# Designing a Helical Binder for a Winged Helix-Turn-Helix Domain

The target is a winged helix-turn-helix domain-containing protein from Nocardioidaceae.

Target sequence: PPPVPAPAPPARVGAGAAVEPDPSGVIWQGDIAYAGPLVVDARAGSVLLSGRRVALPAEELDLLVALLRTGRRVRSRADLVLAMRGEGATSHFVNEADKRVVDQHVESLQQHLGDDPANPRLVETVRGVGFRMAVRPA

Starting binder sequence: PPTAAELRAAIRDQREAMAEMRRIERKSMRQSSDPRKRRAIRAYFRRIARINRARLIRLRRQLRRAQ

Modelled complex:
């Protein structure tokens, strides 16, 4: 077979160095997200954490997918309300009741993921601002 | 100590999770051509498969003792 030209040199990562992390901390392949111990098939609605299935209500799954698509940036409660409504929504108005519903969904999501709010490994509350994935570069 | 019924349920759950992991892996590999991404995904699944297989063996052993 013909030799394959190498347009870039082989990765020469120093001894002990980890593979270069994704800046967002989340790897997307099609509709499947990989974030630390978490793998989510957003289309099928499948969530696995360290190889064990996690059953999530639809609202919590939508919230998790919205956070995964954002990566490490913080999403405000209002932004999350709008994201869960989708691009087809006709209203951009977000009231305090809507925001409290998001808070409830995040809390329940954290519980279903076994996440410790005091030391979150998956979903982090940024007090006064919103929520984000608590992913670390590999 | 877990009952035999609890152990059977845990084994079933473990098998279902392993099947779902394989389905997700196959889907990811069909869609990916990026060598770094493919390598990372394969490594993730290989690590989890080892853990899950070991867990399944332990659960089956516990069930034999409980019966």
């Amino acid at each position: 077979p013909p030799p394959v030209p190498a347009p870039a040199p082989p990765a020469r990562v120093g001894a002990g160095a980890a593979v270069e992390p994704d800046p967002s901390g989340v790897i997307w392949q099609g509709d499947i997200a990989y974030a630390g111990p978490l793998v989510v098939d957003a289309r099928a609605g499948s969530v696995l954490l360290s190889g064990r299935r996690v059953a999530l209500p639809a609202e919590e799954l939508d919230l998790l997918v919205a956070l995964l698509r954002t990566g490490r940036r913080v999403r405000s409660r209002a932004d999350l309300v709008l994201a869960m409504r989708g691009e087809g929504a006709t209203s951009h108005f977000v009231n305090e009741a809507d925001k409290r519903v998001v808070d409830q969904h995040v809390e329940s999501l954290q519980q279903h993921l076994g996440d410790d709010p005091a030391n979150p490994r998956l979903v982090e509350t940024v007090r006064g601002v919103g929520f984000r994935m608590a992913v670390r570069p590999a | 100590p877990p009952t035999a019924a609890e152990l059977r349920a845990a084994i079933r759950d473990q098998r279902e999770a392993m099947a779902e992991m394989r389905r997700i892996e196959r889907k990811s590999m069909r869609q990916s051509s990026d060598p770094r991404k493919r390598r990372a995904i394969r490594a993730y699944f290989r690590r989890i498969a080892r853990i899950n297989r070991a867990r399944l063996i332990r659960l089956r052993r516990q069930l034999r003792r409980a019966q």

Every structure and outcome described here is computed, not measured: none of these binders has been made or tested, and every statement about binding is a prediction.

## Y44P + R55A

Both changes fall in the binder's helix 2. Y44 lies against the target's Y34, P37 and V39, and its side chain hydrogen-bonds to the backbone of P37. R55 rests against the target's R52, a neighbor of the same charge. The step replaces the aromatic ring with proline and the long, charged arginine with small alanine.

The pair is far inferior by the score, so the template stays as it was. The model no longer settles on a reliable placement for the binder, which leaves no new contacts to read. Proline fits poorly inside a helix, and that may be part of the trouble, though R55A could contribute too.

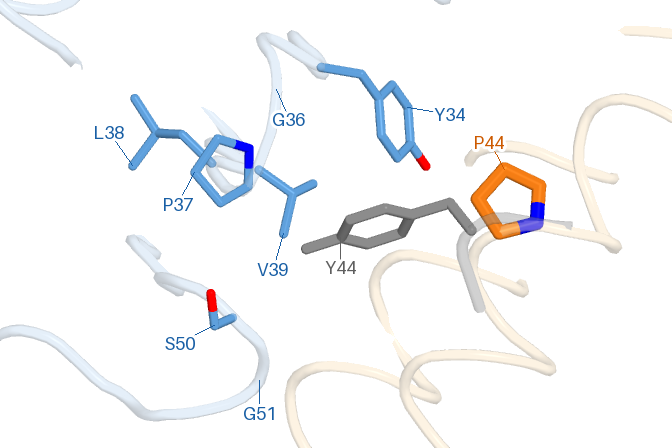
Y44P, with the variant laid onto the earlier design's pose: old side chain gray, new one orange, and target residues including Y34, P37 and V39 blue. These views use one predicted model apiece and draw its polar contacts as dashes; the discussion ignores those that don't recur across predictions.

## S28V + R55D

S28 is in helix 1, where its hydroxyl-bearing side chain hydrogen-bonds to the target's Y34. Valine there is greasy and cannot make that bond. At position 55, aspartate reverses the charge facing the target's R52, which on paper turns a repulsion into an attraction.

By the score, this version is far inferior to the template, which is kept. Again the predicted placement is unreliable, so neither new side chain can be assigned a contact. Losing the S28 hydrogen bond is a possible factor, but the two changes cannot be separated.

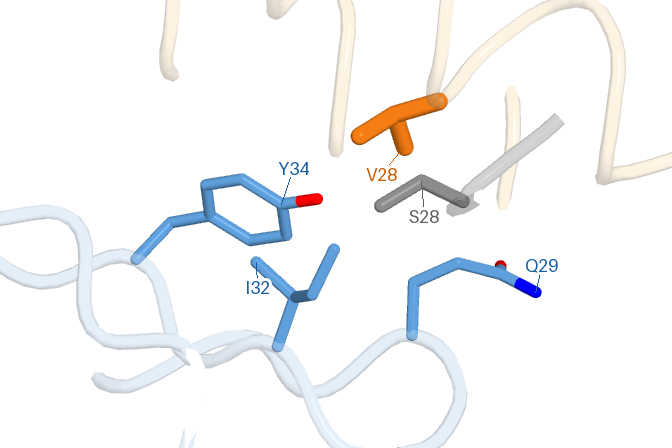
S28V beside the target's Q29, I32 and Y34.

## R55Y

Here position 55 changes alone. Tyrosine gives up arginine's positive charge but keeps a sizable side chain that can both stack and hydrogen-bond near the target's R52.

The result is far inferior by the score, and R55 stays. Yet Y55 does what one might hope: it lies against R52 and hydrogen-bonds to it, while the binder's I24 gains contact with the target's L48. The contacts do not explain the drop.

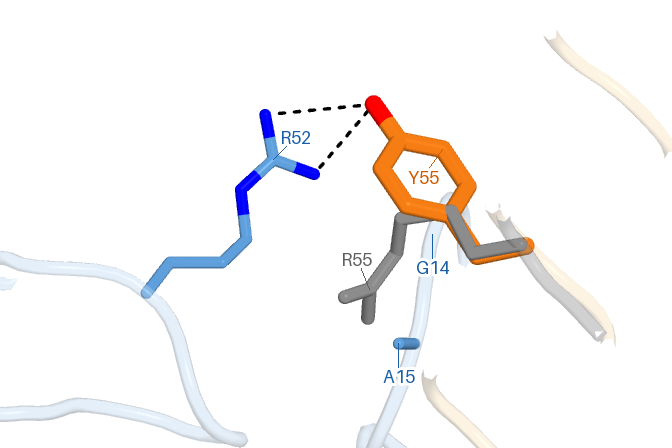
R55Y near the target's G14, A15 and R52, with the old binder laid onto the new pose.

## S33T

S33 sits in the loop between the two helices and has no steady contact with the target. Threonine keeps the hydroxyl and adds one methyl group, a small change away from the interface.

This one is superior by the score, and S33T is carried forward in the template. T33 has no steady target contact either, so the gain does not come from a visible new interaction. An effect on the loop itself is conceivable, but nothing in the contacts shows it.

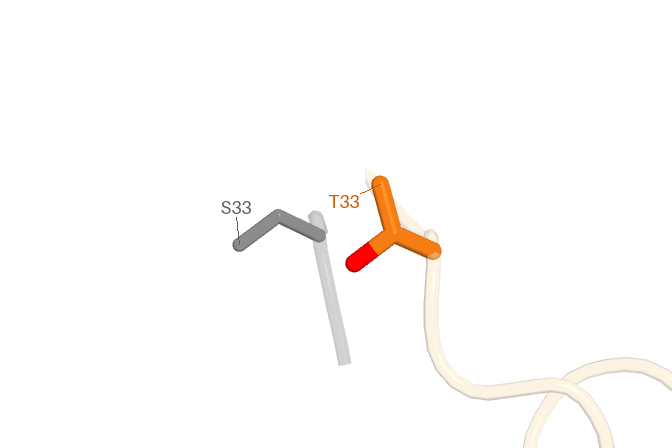
S33T in the binder's loop, with no target residue close enough to be drawn.

## M21Q + I41S

Two greasy side chains become polar. In helix 1, M21 lies against the target's V39, L48 and G51. In helix 2, I41 covers the target's Q29 and Y34.

The double change is inferior by the score, and the template is unchanged. Q21 keeps only L48. S41 still touches Y34 and now hydrogen-bonds to Q29, but the binder's Q31 loses both its backbone hydrogen bond to Q29 and its contact there, and E20 loses L48. I24 and K27 pick up some contacts in exchange. The likely cost is hydrophobic coverage, with the share of each change unknown.

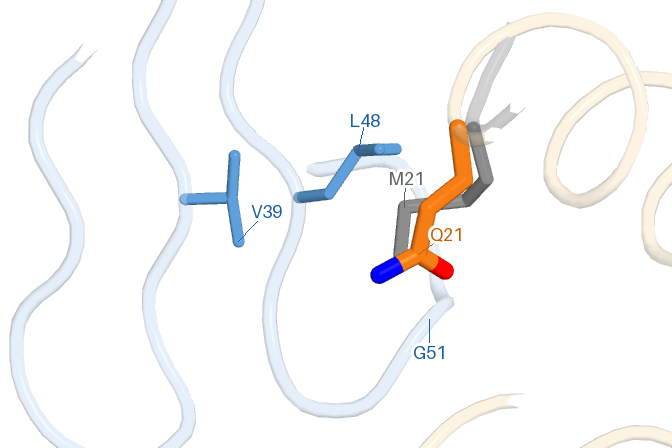
M21Q beside the target's V39, L48 and G51.

## K27R

K27, in helix 1, reaches two target residues: it lies along I32 and forms a salt bridge with D41. Arginine has the same charge and a bulkier end group, so this is a test of shape more than of charge.

By the score, arginine is inferior, and lysine remains. R27 reproduces both contacts. Nearby, however, the binder's R23 loses its own salt bridge with D41 and ends up close to the target's R53, a like charge, while E20 gains a salt bridge with R53. A plausible reading is that the larger arginine crowds R23 away from their shared acidic partner.

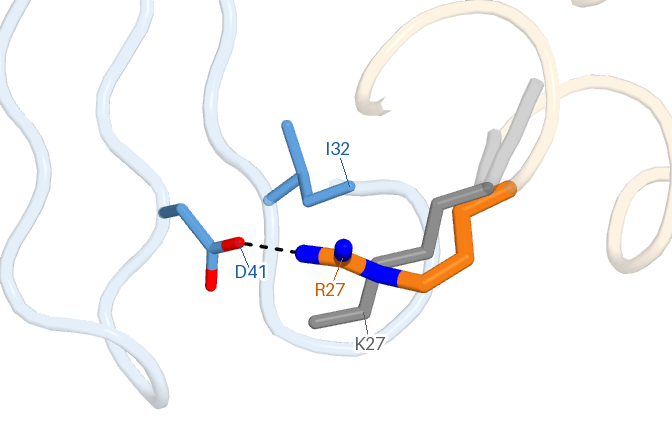
K27R beside the target's I32 and D41.

## E16D + E20K

Both positions are acidic residues in helix 1. E16 forms a salt bridge with the target's R53. E20 hydrogen-bonds to S46 and rests on L48. The first change shortens the acid and the second swaps an acid for a base.

The combination proves far inferior by the score, leaving the template in place. No dependable placement emerges, so the new contacts are unknown. Putting a positive charge in the neighborhood of R53 is a reasonable suspect, although the shorter D16 may also matter.

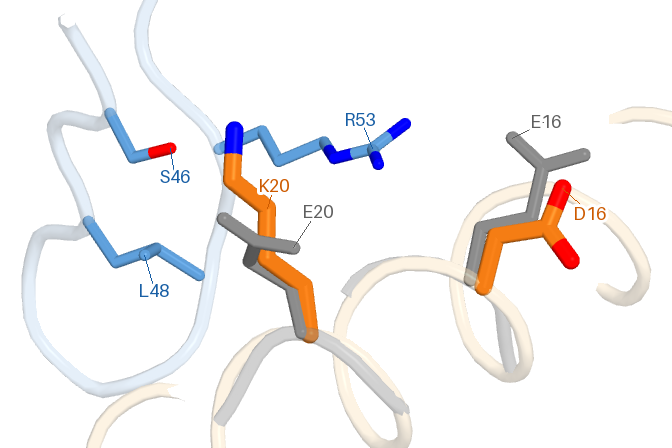
E16D and E20K near the target's S46, L48 and R53, with the variant laid onto the earlier design's pose.

## I41L + Y44W

Both helix 2 positions keep their general character. I41, against the target's Q29 and Y34, becomes another greasy residue of equal size. Y44, against Y34, P37 and V39, becomes a larger aromatic that can still hydrogen-bond.

The two designs are level by the score, so the template is not replaced. L41 keeps both of its contacts. W44 keeps all three of its own, and its hydrogen bond moves from the backbone of P37 to that of G36. Against this, M21 loses G51, R23 loses its salt bridge with D41, and K37 loses Q29. Gains and losses may simply offset each other.

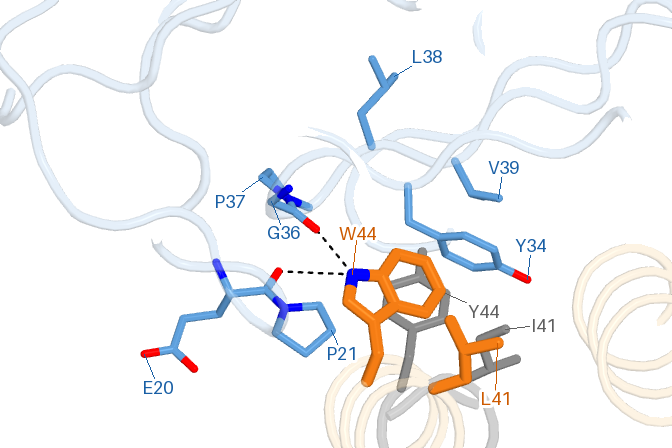
I41L and Y44W near target residues including Y34, G36, P37 and V39.

## A17P + I41M

A17 lies in helix 1, only lightly in touch with the target's L48, G51, R52 and R53. Proline adds a little bulk but is awkward within a helix. I41M trades a branched greasy side chain for a longer, flexible one over Q29 and Y34.

This pairing is far inferior by the score and is dropped. Oddly, the contacts hardly change: P17 has the same light touch, M41 still covers Q29 and Y34, and I24 even adds V39. Strain from proline in the helix would fit such a result, but the contacts alone do not reveal it.

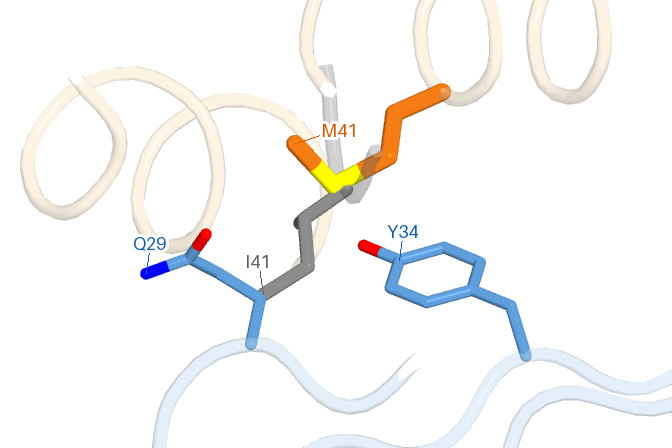
I41M beside the target's Q29 and Y34.

## Y44W + I48S

Tryptophan returns at position 44, this time with a change one helical turn further along. I48 is a greasy residue resting on the target's S50, and serine is smaller and polar.

By the score the pair is far inferior, and both positions revert. S48 has no steady contact with the target. W44 now holds only Y34, without P37, V39 or its hydrogen bond, and M21 loses V39. Shrinking the side chain at 48 may loosen this end of the interface, but the pair does not prove it.

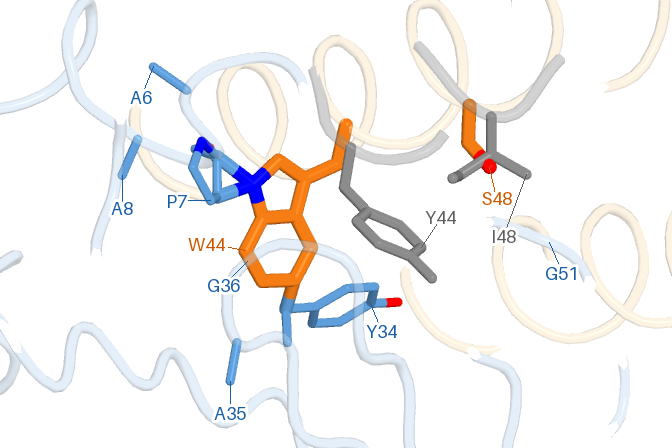
Y44W and I48S near target residues including Y34, G36 and G51.

## I48M + R55Y

Position 48 now receives methionine, which stays greasy and is longer than isoleucine. R55Y, already seen alone, comes with it, again removing the positive charge beside the target's R52.

The outcome is inferior by the score, and the template holds. M48 keeps its contact with S50. The whole binder shifts, and Y55 meets R52 and P9 while hydrogen-bonding to R52 and to the backbone of P7. The shift costs M21 its contact with V39 and Y44 its contact with P37. New contacts at the edge may come at the expense of those.

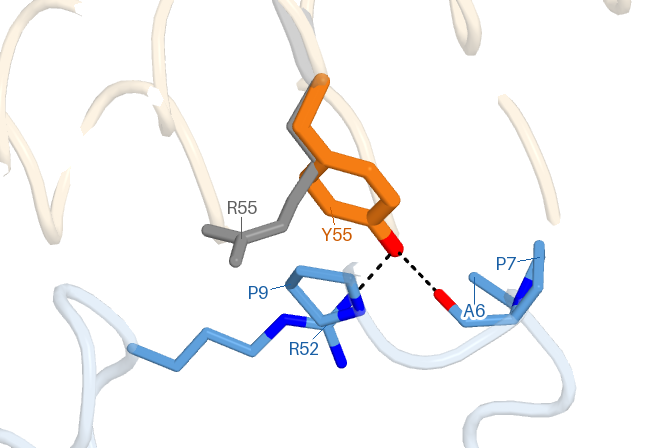
R55Y near the target's A6, P7, P9 and R52, with the old binder laid onto the new pose.

## S32E + A40L

S32, in the loop, hydrogen-bonds to the target's Q29 and lies against it. Glutamate is longer and negatively charged. A40, in helix 2, just grazes I27, and leucine offers it far more greasy surface.

Together they are far inferior by the score, so neither is kept. L40 does gain a firm contact with I27, and E32 still touches Q29, but without the hydrogen bond. Q31 loses its backbone hydrogen bond to Q29 as well as its contact there, and K37 also leaves Q29. The added bulk may disturb the fit around Q29, from one position or both.

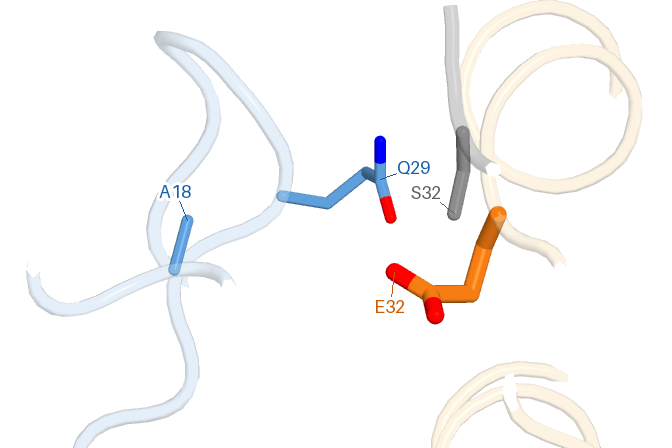
S32E near the target's A18 and Q29.

## E20Q

This single change in helix 1 removes a charge while keeping almost the same size and shape. E20 hydrogen-bonds to the target's S46 and rests on L48, not far from the positive R53.

Glutamine is far inferior by the score, and glutamate stays. Q20 still rests on L48 but loses the bond to S46. R23 also loses its salt bridge with D41, while I24 gains V39. Since only the charge differs much, the acid itself appears to be what this position needs.

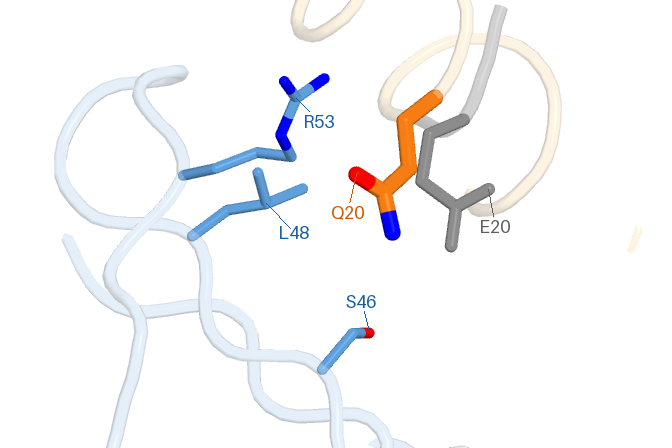
E20Q beside the target's S46, L48 and R53.

## A17R + A40S

Two small alanines change. A17, with its light touch near the target's R52 and R53, becomes a long, positive arginine. A40, grazing I27 from helix 2, becomes a slightly larger, polar serine.

The step is far inferior by the score, with no trustworthy placement from which to read contacts. The template remains. Like charges repel, so arginine beside R52 and R53 is an understandable problem, though A40S is not cleared.

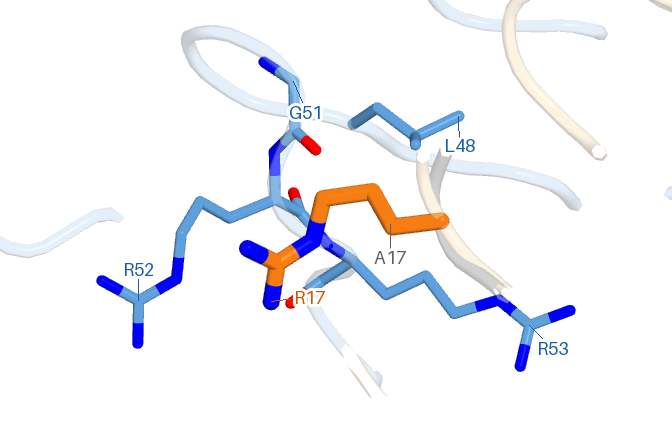
A17R near the target's L48, G51, R52 and R53, with the variant laid onto the earlier design's pose.

## I41M + R55L

Methionine is tried again over the target's Q29 and Y34, now alongside leucine at position 55. Leucine removes the charge near R52 and leaves a purely greasy side chain.

This version is also far inferior by the score, and the template does not move. The model finds no reliable placement, so the contacts give no explanation and the two changes stay entangled.

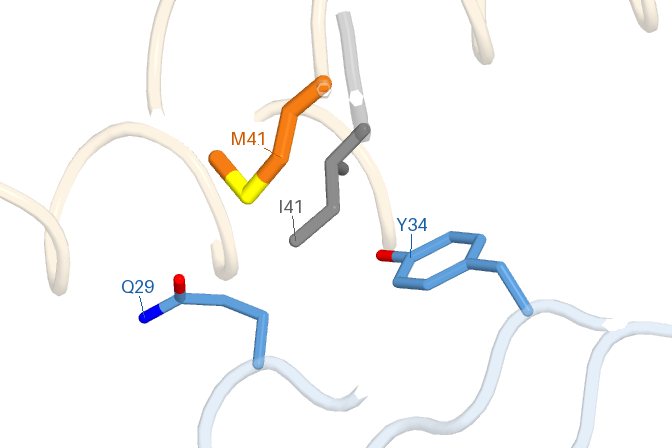
I41M beside the target's Q29 and Y34.

## I48A + R55T

Both changes shorten helix 2 side chains. I48 loses most of its greasy bulk over the target's S50, and R55 gives way to a small, neutral, polar residue near R52.

By the score it is far inferior, and both originals are retained. Neither A48 nor T55 keeps a steady contact with the target. M21 also lets go of V39, though I24 takes it up. The side chains are probably too short to reach, leaving this end of the helix poorly held.

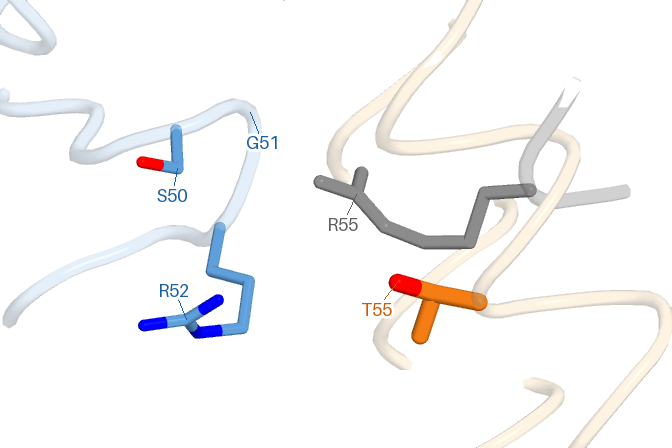
R55T near the target's S50, G51 and R52.

## A17D + Y44W

Position 17 now gets a short acid near the target's R52 and R53. Tryptophan again replaces Y44, which lies against Y34, P37 and V39 and bonds to the backbone of P37.

The pair is superior by the score, and both changes join S33T in the template. D17 forms a salt bridge with R53, hydrogen-bonds to its backbone and also touches R52. W44 keeps its three contacts and bonds to the backbone of G36 instead of P37. M21 loses V39. Opposite charges attract, so D17 is a likely contributor, but W44 may share the gain.

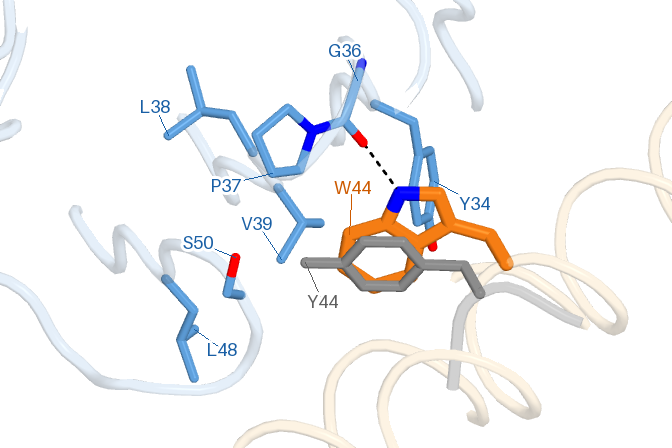
Y44W near target residues including Y34, G36, P37 and V39.

## M21L + S28M

Both changes are in helix 1. M21 now rests on the target's L48 and G51, and leucine is a more compact greasy choice. S28 hydrogen-bonds to Y34, and methionine gives up that bond for a long hydrophobic side chain.

This design is superior by the score, and the template now carries S33T, A17D, Y44W, M21L and S28M. M28 spreads over Q29, I32 and Y34, while L21 keeps L48 but not G51. Elsewhere, K37 hydrogen-bonds to Q29, and N52 touches G51 and bonds to its backbone. K37 loses I27, I41 loses Q29, and F45 loses Y34. The broader greasy contact of M28 is a plausible source of the gain, not an isolated one.

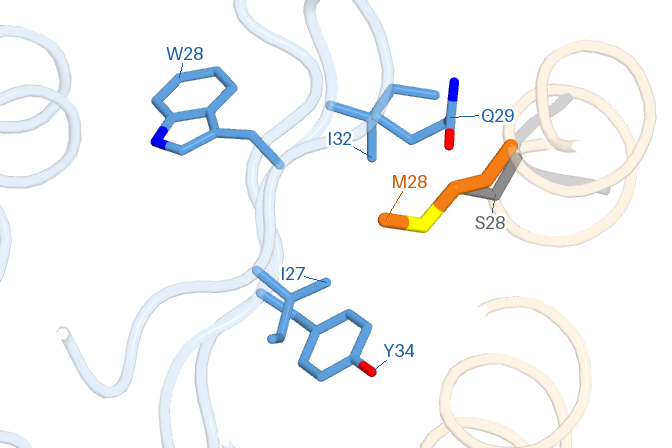
S28M near the target's I27, W28, Q29, I32 and Y34.

## D17A + E20D

One change returns position 17 to alanine, removing an acid that bridges to the target's R53, bonds to its backbone and touches R52. The other shortens E20, which hydrogen-bonds to S46 and rests on L48 and R53.

The result is far inferior by the score, so D17 and E20 stay. A17 only skims G51 and R52. D20 gains a salt bridge with R53 and keeps L48, but loses S46. R23 also drops its salt bridge with D41. Less acidic reach toward R53 and S46 is the simplest reading, shared between the two changes.

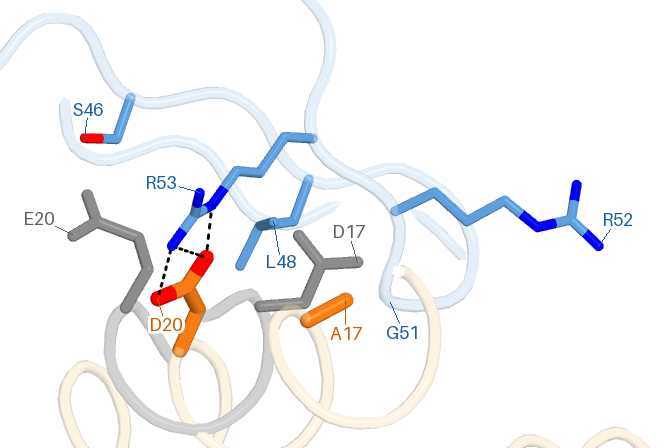
D17A and E20D near the target's S46, L48, G51, R52 and R53.

## The best design

The best design is the template left by M21L + S28M. It differs from the start by A17D, M21L, S28M, S33T and Y44W, and is far superior to it by the score.

Final binder sequence: PPTAAELRAAIRDQREDMAELRRIERKMMRQSTDPRKRRAIRAWFRRIARINRARLIRLRRQLRRAQ

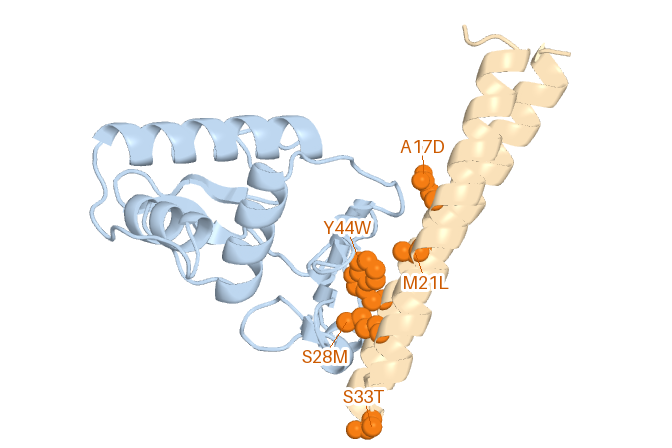
The whole final complex, with the target pale blue, the binder pale orange, and the side chains that differ from the start shown as orange spheres.

## What this target wants from a binder

The predictions favor an acidic patch early in helix 1, facing the target's R53 and S46. Glutamate at 20 has the firmest support: glutamine alone is far inferior, and lysine and aspartate also fail in pairs. Aspartate at 17 fits the same pattern, while arginine there does not, though every test at 17 came with a partner. E16 adds another salt bridge to R53.

Further along, the target's D41 calls for positive charge. K27 and R23 both reach it in the final model, and lysine is preferred to arginine at 27.

The middle of the site, around I32, Y34 and L48, favors greasy side chains. Methionine at 28 and leucine at 21 do well together, but their separate shares are unknown. Position 44 suits a large aromatic against Y34, P37 and V39. Tryptophan's record depends on its partners, so its advantage over tyrosine is unsettled. At 41, no replacement gives a clear gain. At 48, small residues lose the contact with S50, so isoleucine is the safer choice.

Keep arginine at 55. Every substitute tried there is inferior, tyrosine even on its own, although R55 sits beside the like-charged R52 and the contacts do not say why. S33T also helps without touching the target, a reminder that contacts are not the whole story.

What to avoid: positive charge facing R52 and R53, proline inside either helix, and extra bulk or charge near Q29 at positions 32 and 40. These warnings rest on paired changes, so they are cautions, not rules.